Target, a DUF3168 domain-containing protein from Staphylococcus pseudintermedius: MLSPQLQIYNYVFKKLQGYGASVIGVKDIKRTIPYPFYMVQRSQNTKSHETLDMYSGNISLMIHLYSLADDELKHDKYLRIADKIVSSPFNLDGYQVVTLSVDFKTLIDNTTNACLLHSVLTVEFKVY

Starting binder, a 118-residue nanobody: EVQLVESGGGLVQPGGSLRLSCTASGMISNILMMGWYRQAPGNQRELAATIFSNGLINYADSVKGRFTISRDKNTVYLQMNSLKPEDTAVYYCHLIRSVSPDYVGLYWGQGTQVTVSS

This is the structural model for those sequences.
């Protein structure tokens, strides 16, 4: 049975893949990815207890979304998709999960050869 | 072609420290993210720490408070303190760069072994 952290990561990663934007993960062997794309990362949280098949605590997830800055409508669409996925109920194997919060931040990133919209969804889950 | 060269791995006792470094070689500009992932035998590769071009930093829960990521130009560092046996893994450098205005490139290093053992 996979950890609740990995189950949440796999669920979100798989759901995001269903909508046409690329999704970058730890097993992505592709060398080039077009904009827009998501990147899903576990974010800081404190693992409370994981002993003898028992777990309770908070799990954090970050979803990054990058788009070309002039593609604002598509960026907004994909941001709303990510929000819907993490805000909707879903099931884990051996655990119950509820979404506690979803925080959004959008920045312009002009540090490279492209002007980009960079949004970060910071999602907190409670796992039982 | 971008090449990532890791260094700083080794054998250390529990409670010890190591500092990993990774330098991106070649004509490297437009880096969006550099970071470290790790893979223990029999496990999937997992995030350890990443640092983004806008200064955002993300740590895995299991390393928060013990590891510190930093970047200086084309080099990323991972200061690993209070090491535990469960930190034993191959640590991989990872880089995302904007190759053109239309797409990014993804790159992995070959890995450096960290072993935490009595």
């Amino acid at each position: 049975m996979l950890s609740p952290q990995l189950q949440i990561y796999n669920y979100v990663f798989k759901k995001l893949q269903g909508y046409g934007a690329s999704v970058i993960g730890v097993k992505d062997i592709k060398r080039t990815i077009p904009y827009p794309f998501y990147m899903v990362q576990r974010s800081q949280n404190t693992k409370s207890h994981e002993t003898l098949d028992m777990y309770s605590g908070n799990i954090s997830l970050m979803i990054h979304l990058y788009s070309l800055a002039d593609d604002e409508l598509k960026h907004d669409k994909y941001l709303r998709i990510a929000d819907k996925i993490v805000s909707s109920p879903f099931n884990l194997d051996g655990y119950q999960v509820v979404t506690l919060s979803v925080d959004f931040k959008t920045l312009i990133d002009n540090t490279t050869n492209a002007c980009l919209l960079h949004s970060v969804l910071t999602v907190e889950f409670k796992v039982y | 072609e971008v090449q990532l060269v890791e260094s700083g791995g080794g054998l250390v006792q529990p409670g010890g420290s190591l500092r990993l470094s990774c330098t991106a070689s070649g004509m490297i500009s437009n880096i969006l993210m550099m970071g470290w992932y790790r893979q223990a035998p029999g496990n999937q590769r997992e995030l350890a720490a990443t640092i983004f071009s806008n200064g955002l930093i993300n740590y895995a829960d299991s390393v928060k408070g013990r590891f510190t990521i930093s970047r200086d130009k084309n080099t990323v560092y991972l200061q690993m303190n209070s090491l535990k046996p469960e930190d034993t893994a191959v640590y991989y450098c990872h880089l995302i760069r904007s190759v053109s205005p239309d797409y990014v490139g993804l790159y992995w290093g070959q890995g450096t072994q960290v072993t935490v053992s009595s």

The site is largely a strand surface of the target, with the hydrophobic Met39, Met62 and Leu116 lying among Gln41, His64 and His118. The binder's CDR2 sits here, CDR3 runs along target residues 31 to 35, and CDR1 reaches the loop holding target Thr112 and Asn113. Numbering is sequential along each chain, not by an antibody scheme. All structures and binding effects here are computed, not measured, and may be mistaken. Each mutant is made from, and compared with, the running best.

With S98Y, predicted association with the target holds about level. Ser98 in CDR3 hydrogen-bonds to target Tyr35 and Asn113, whereas tyrosine rests against target Thr112, Asn113 and Ala114. The new packing may roughly offset the lost bonds, and Ser98 stays.

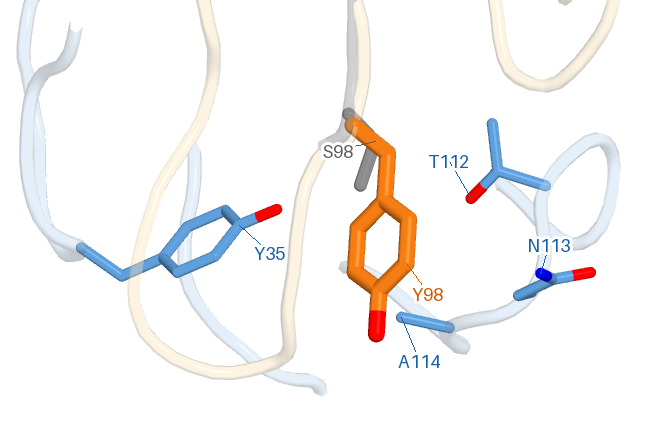
S98Y beside target Tyr35, Thr112, Asn113 and Ala114, with the old side chain gray, the new one orange and target residues blue. The close-ups each come from a single predicted structure, whose polar contacts are dashed; the discussion ignores those that don't recur across predictions.

What N54D does to modelled binding is improve it. In CDR2, aspartate keeps the asparagine's hydrogen bond to target His118 and adds contact with target Leu107 and Asp109. A carboxylate may be the better partner for histidine, but it also sits near the like charge of Asp109, so the contacts explain the gain only partly. This mutant becomes the running best.

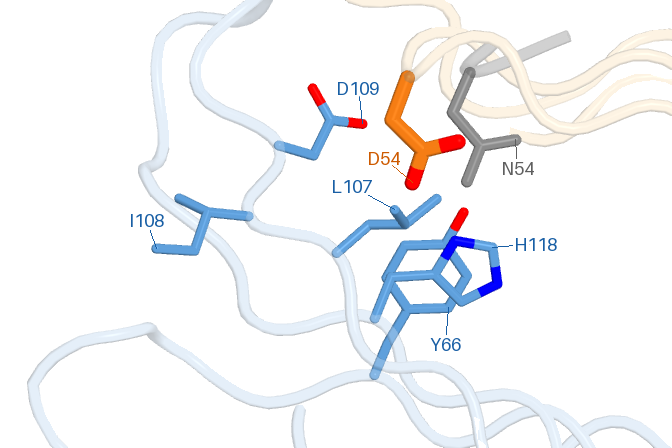
N54D with target Leu107, Asp109 and His118.

For N58V, the computed verdict is an improved binder. Asn58 in CDR2 hydrogen-bonds to target Gln41 and His64 and lies against target Met62; valine keeps only the methionine contact. A nonpolar neighbour for Met62 is plausibly worth more than those bonds, which must compete with water. N58V is carried forward.

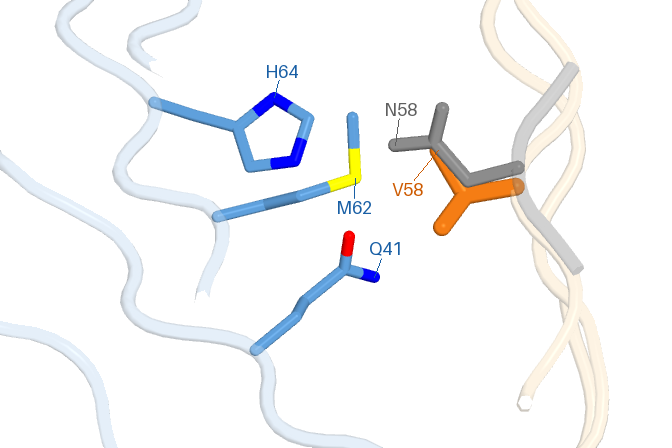
N58V with target Gln41, Met62 and His64.

The predicted consequence of F52W for complex formation is a large loss. Phe52 in CDR2 nestles against target Met39, His64 and His118. Tryptophan keeps all three and reaches target Tyr66, but the hydrogen bond from binder Thr50 to target Gln41 disappears, as do two more distant contacts. The larger ring probably shifts the binder out of its fit. Phe52 stays.

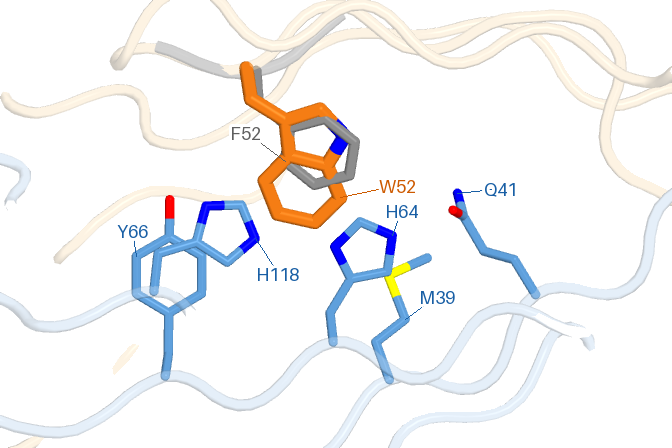
F52W among target Met39, Gln41, His64, Tyr66 and His118.

The G105E/L106Q mutant is expected to bind the target better. In CDR3, Glu105 lies along target Arg31, which glycine hardly reaches. Gln106 gives up the leucine's packing on target Ile24, Asp28 and Ile33, keeps the main-chain bond to Arg31, and adds hydrogen bonds to that residue and to the backbone of target Asp28 and Lys30. Polar side chains seem to suit this charged loop, though neither mutation is tested alone. Both join the running best.

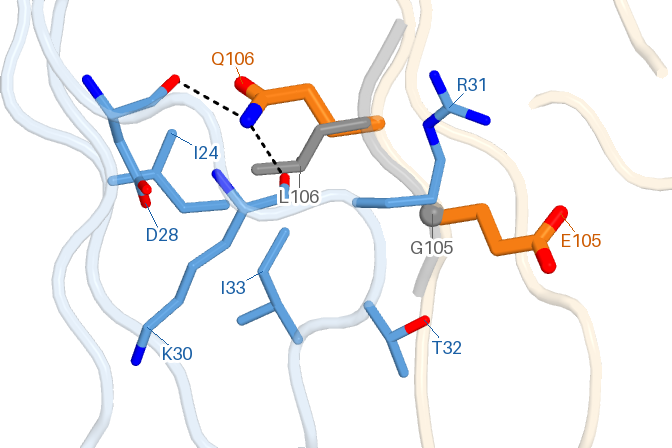
G105E/L106Q with target Ile24, Asp28, Lys30, Arg31 and Ile33.

Predicted binding for M33L/D102R is steady. Leucine in CDR1 keeps Met33's contact with target Met39 but loses target Tyr66. Residue 102 in CDR3 pairs with the backbone of target Tyr35 before and after. Neither mutation is adopted.

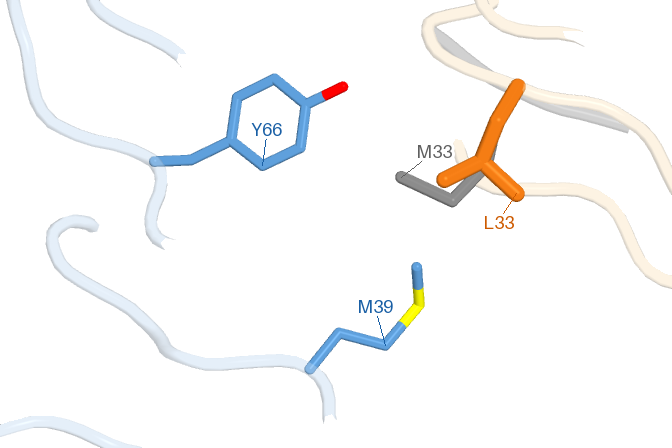
M33L with target Met39 and Tyr66.

With D102R alone, modelled association again holds. The bond to target Tyr35 runs from main chain to main chain, which likely explains why reversing the side chain's charge matters so little. Asp102 remains.

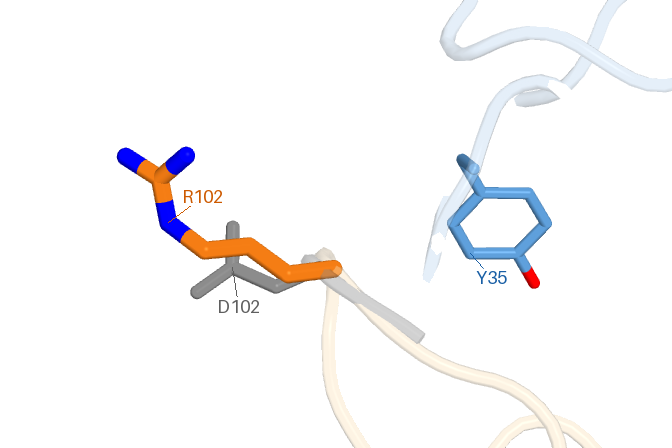
D102R beside target Tyr35.

What M33L alone does to computed binding is essentially nothing. The shorter leucine still offers target Met39 a hydrophobic surface, and the lost touch on target Tyr66 appears dispensable. The running best keeps Met33.

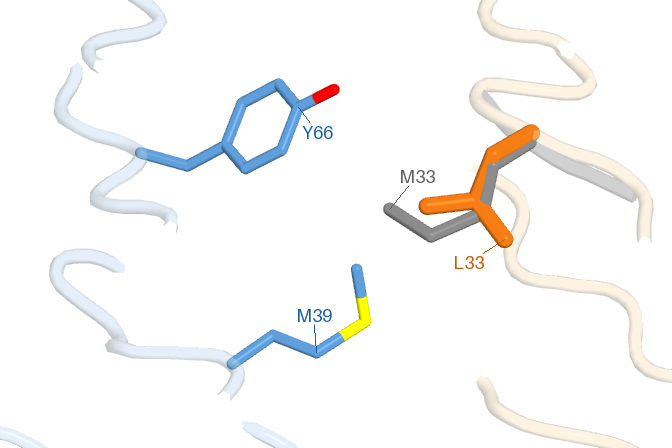
M33L on its own, with target Met39 and Tyr66.

For L32K/V104Y, the prediction is a severely impaired binder. In the running best, Leu32 in CDR1 contacts target Tyr66 and Leu116, while Val104 in CDR3 fits against target Ile33, Tyr35 and Phe37. The mutant has no reliable modelled position on the target, so its contacts cannot be read. A charge on one hydrophobic patch or extra bulk on the other could be responsible. Both mutations are discarded.

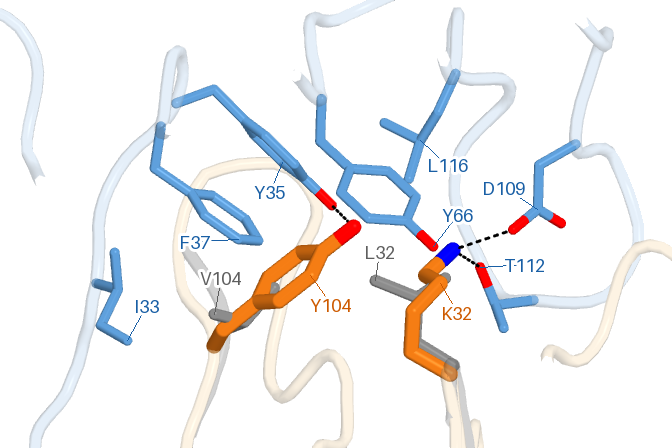
L32K/V104Y with target Ile33, Tyr35, Phe37, Tyr66 and Leu116.

D54Y/V104Y brings a large predicted loss in complex formation. Tyr54 still hydrogen-bonds to target His118 and removes the like-charge pairing with target Asp109. Tyr104 keeps the valine's contacts and adds target Ile24. Elsewhere some contacts form, but binder Leu32 leaves target Tyr66, and binder Val99 and Gln106 lose bonds to target Asn113 and Asp28, suggesting that bulk displaces the loops. V104Y is common to this mutant and the previous one, which makes it suspect without isolating it. The running best stands.

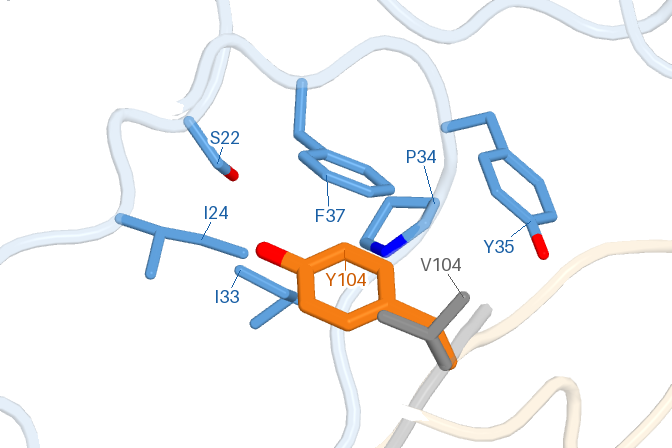
V104Y with target Ile24, Ile33, Tyr35 and Phe37.

I31V is modelled as no gain and no loss. Either side chain in CDR1 only grazes target Thr112, so one methyl group probably matters little, although the bond from binder Val99 to target Asn113 lapses. Ile31 stays.

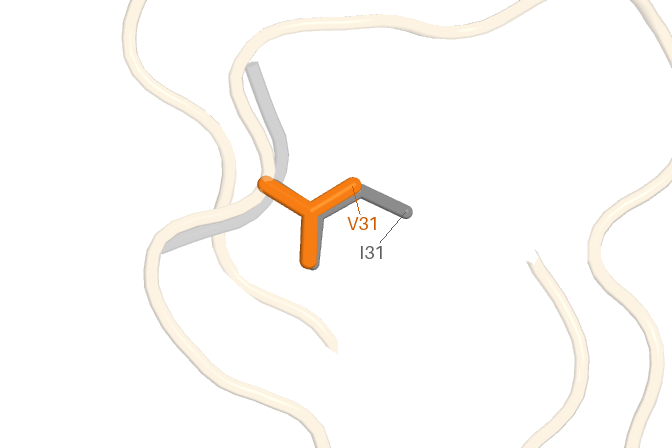
I31V, with no target residue near enough to be drawn.

Predicted binding for F52L is much worsened. Leucine loses target Met39 and only brushes target His64, Tyr66 and His118, and nearby binder Asp54 comes away from target Leu107. Taken with the tryptophan result, this suggests that the site needs the size and flat shape of phenylalanine, and that hydrophobicity alone is not enough. F52L is dropped.

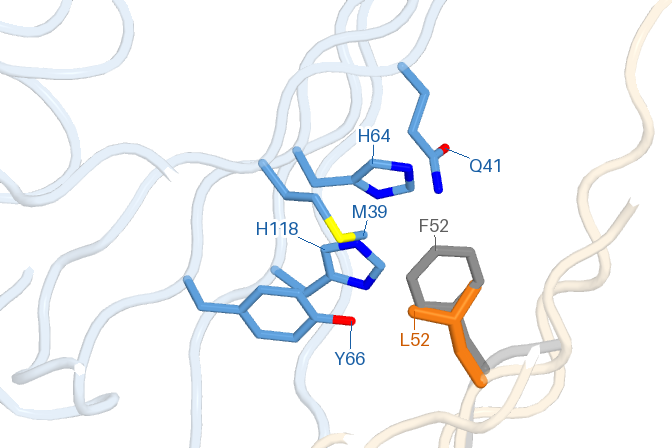
F52L among target Met39, Gln41, His64, Tyr66 and His118.

With F52A/Y107N, computed association deteriorates. Alanine gives up the ring's packing on target Met39, His64 and His118. Asn107 in CDR3 scarcely meets target Arg31, which the tyrosine leans on, and binder Gln106 loses two hydrogen bonds. Either mutation could contribute, and the contacts do not explain why the loss is smaller than with F52L. Neither is kept.

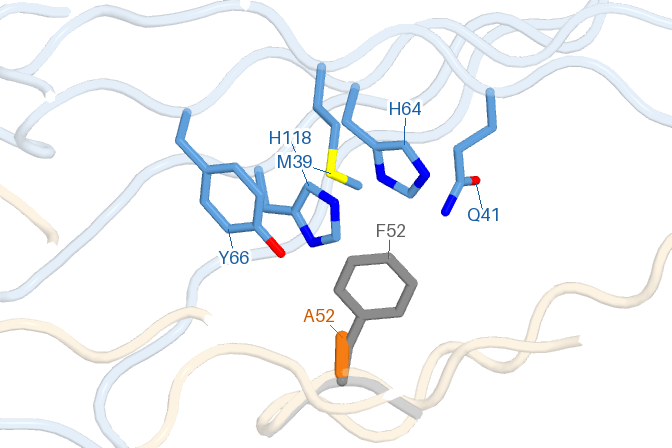
F52A among target Met39, Gln41, His64, Tyr66 and His118.

What T50H/Y107E does to predicted binding is reduce it. His50 in CDR2 keeps the threonine's hydrogen bond to target Gln41 and adds contact with target Met39, while Glu107 trades packing on target Arg31 for a salt bridge. However, binder Gln106 loses bonds to target Lys30 and Arg31. Its bonding suffers in both mutants that replace Tyr107, so the ring may steady this stretch, though the partner mutations leave that uncertain. The running best is unchanged.

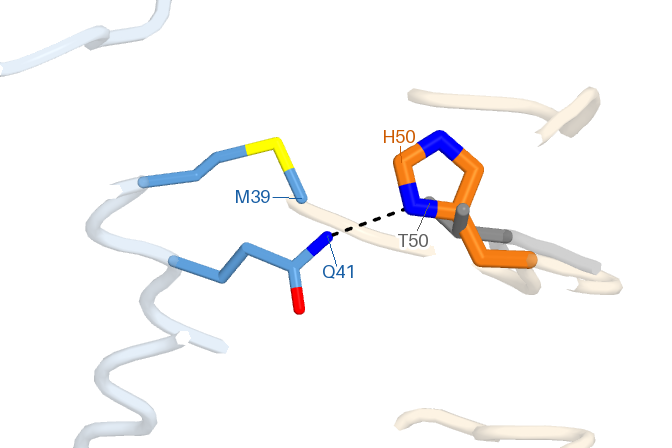
T50H with target Met39 and Gln41.

For I96Y/Y103H, the modelled verdict is a heavily impaired binder. In CDR3, Tyr96 presses on target Ile24 and Met39, which isoleucine only skims, and His103 keeps the tyrosine's contact with target Thr32. Binder Met33 loses target Met39 and Tyr66, perhaps crowded out by the new ring at 96, but the two mutations cannot be separated. Both are dropped.

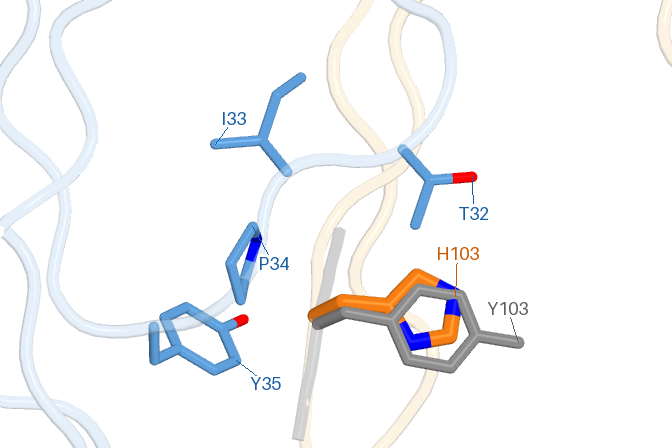
Y103H with target Thr32, Ile33, Pro34 and Tyr35.

I28V makes no appreciable difference to predicted complex formation. Neither isoleucine nor valine at this CDR1 position has a lasting contact with the target, so there is presumably little to gain or lose. Ile28 stays.

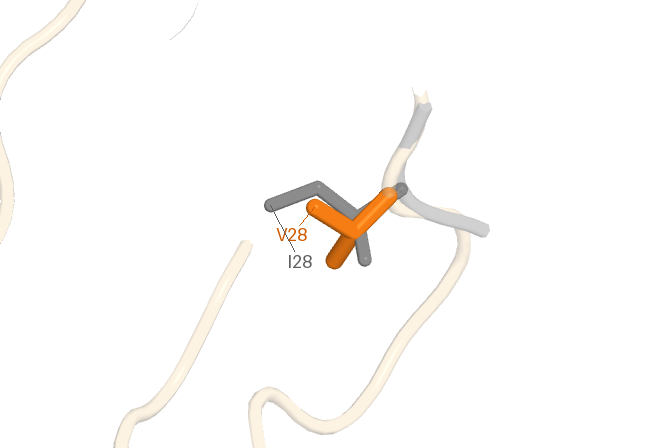
I28V, with no target residue within drawing range.

The best design overall carries N54D/N58V/G105E/L106Q. It is predicted to bind far better than the starting nanobody, with a confidently modelled interface.

Final binder: EVQLVESGGGLVQPGGSLRLSCTASGMISNILMMGWYRQAPGNQRELAATIFSDGLIVYADSVKGRFTISRDKNTVYLQMNSLKPEDTAVYYCHLIRSVSPDYVEQYWGQGTQVTVSS

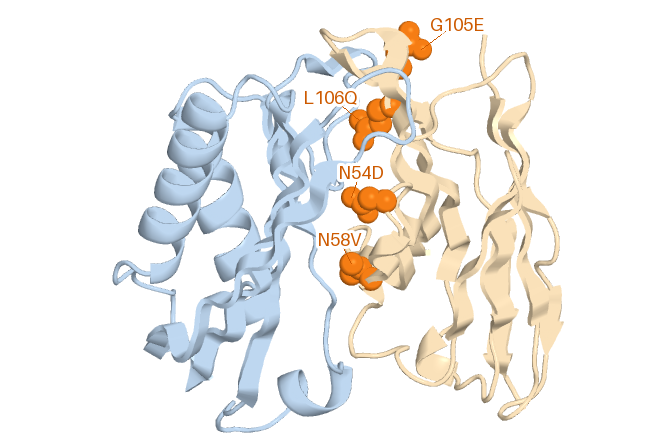
The whole final complex, with the target pale blue, the binder pale orange and the side chains that differ from the start as orange spheres.

Against this target, the predictions favor a closely fitted CDR2: phenylalanine at binder position 52 against target Met39, His64 and His118, aspartate at 54 bonded to His118, and a small hydrophobic side chain at 58 on target Met62. In CDR3 they favor main-chain pairing with target Arg31, Ile33 and Tyr35, and Glu105 with Gln106, as a pair, along the target's charged loop. Binder positions 28, 31, 33, 98 and 102 tolerate the substitutions tried, without predicted benefit.

The clearest thing to avoid is a larger or smaller side chain at binder position 52. On evidence from double mutants only, the predictions also favor keeping the hydrophobic Leu32, the compact Thr50, Ile96 and Val104, and the aromatic Tyr103 and Tyr107. Added bulk or a new salt bridge deserves caution wherever the surrounding contacts loosen to accommodate it.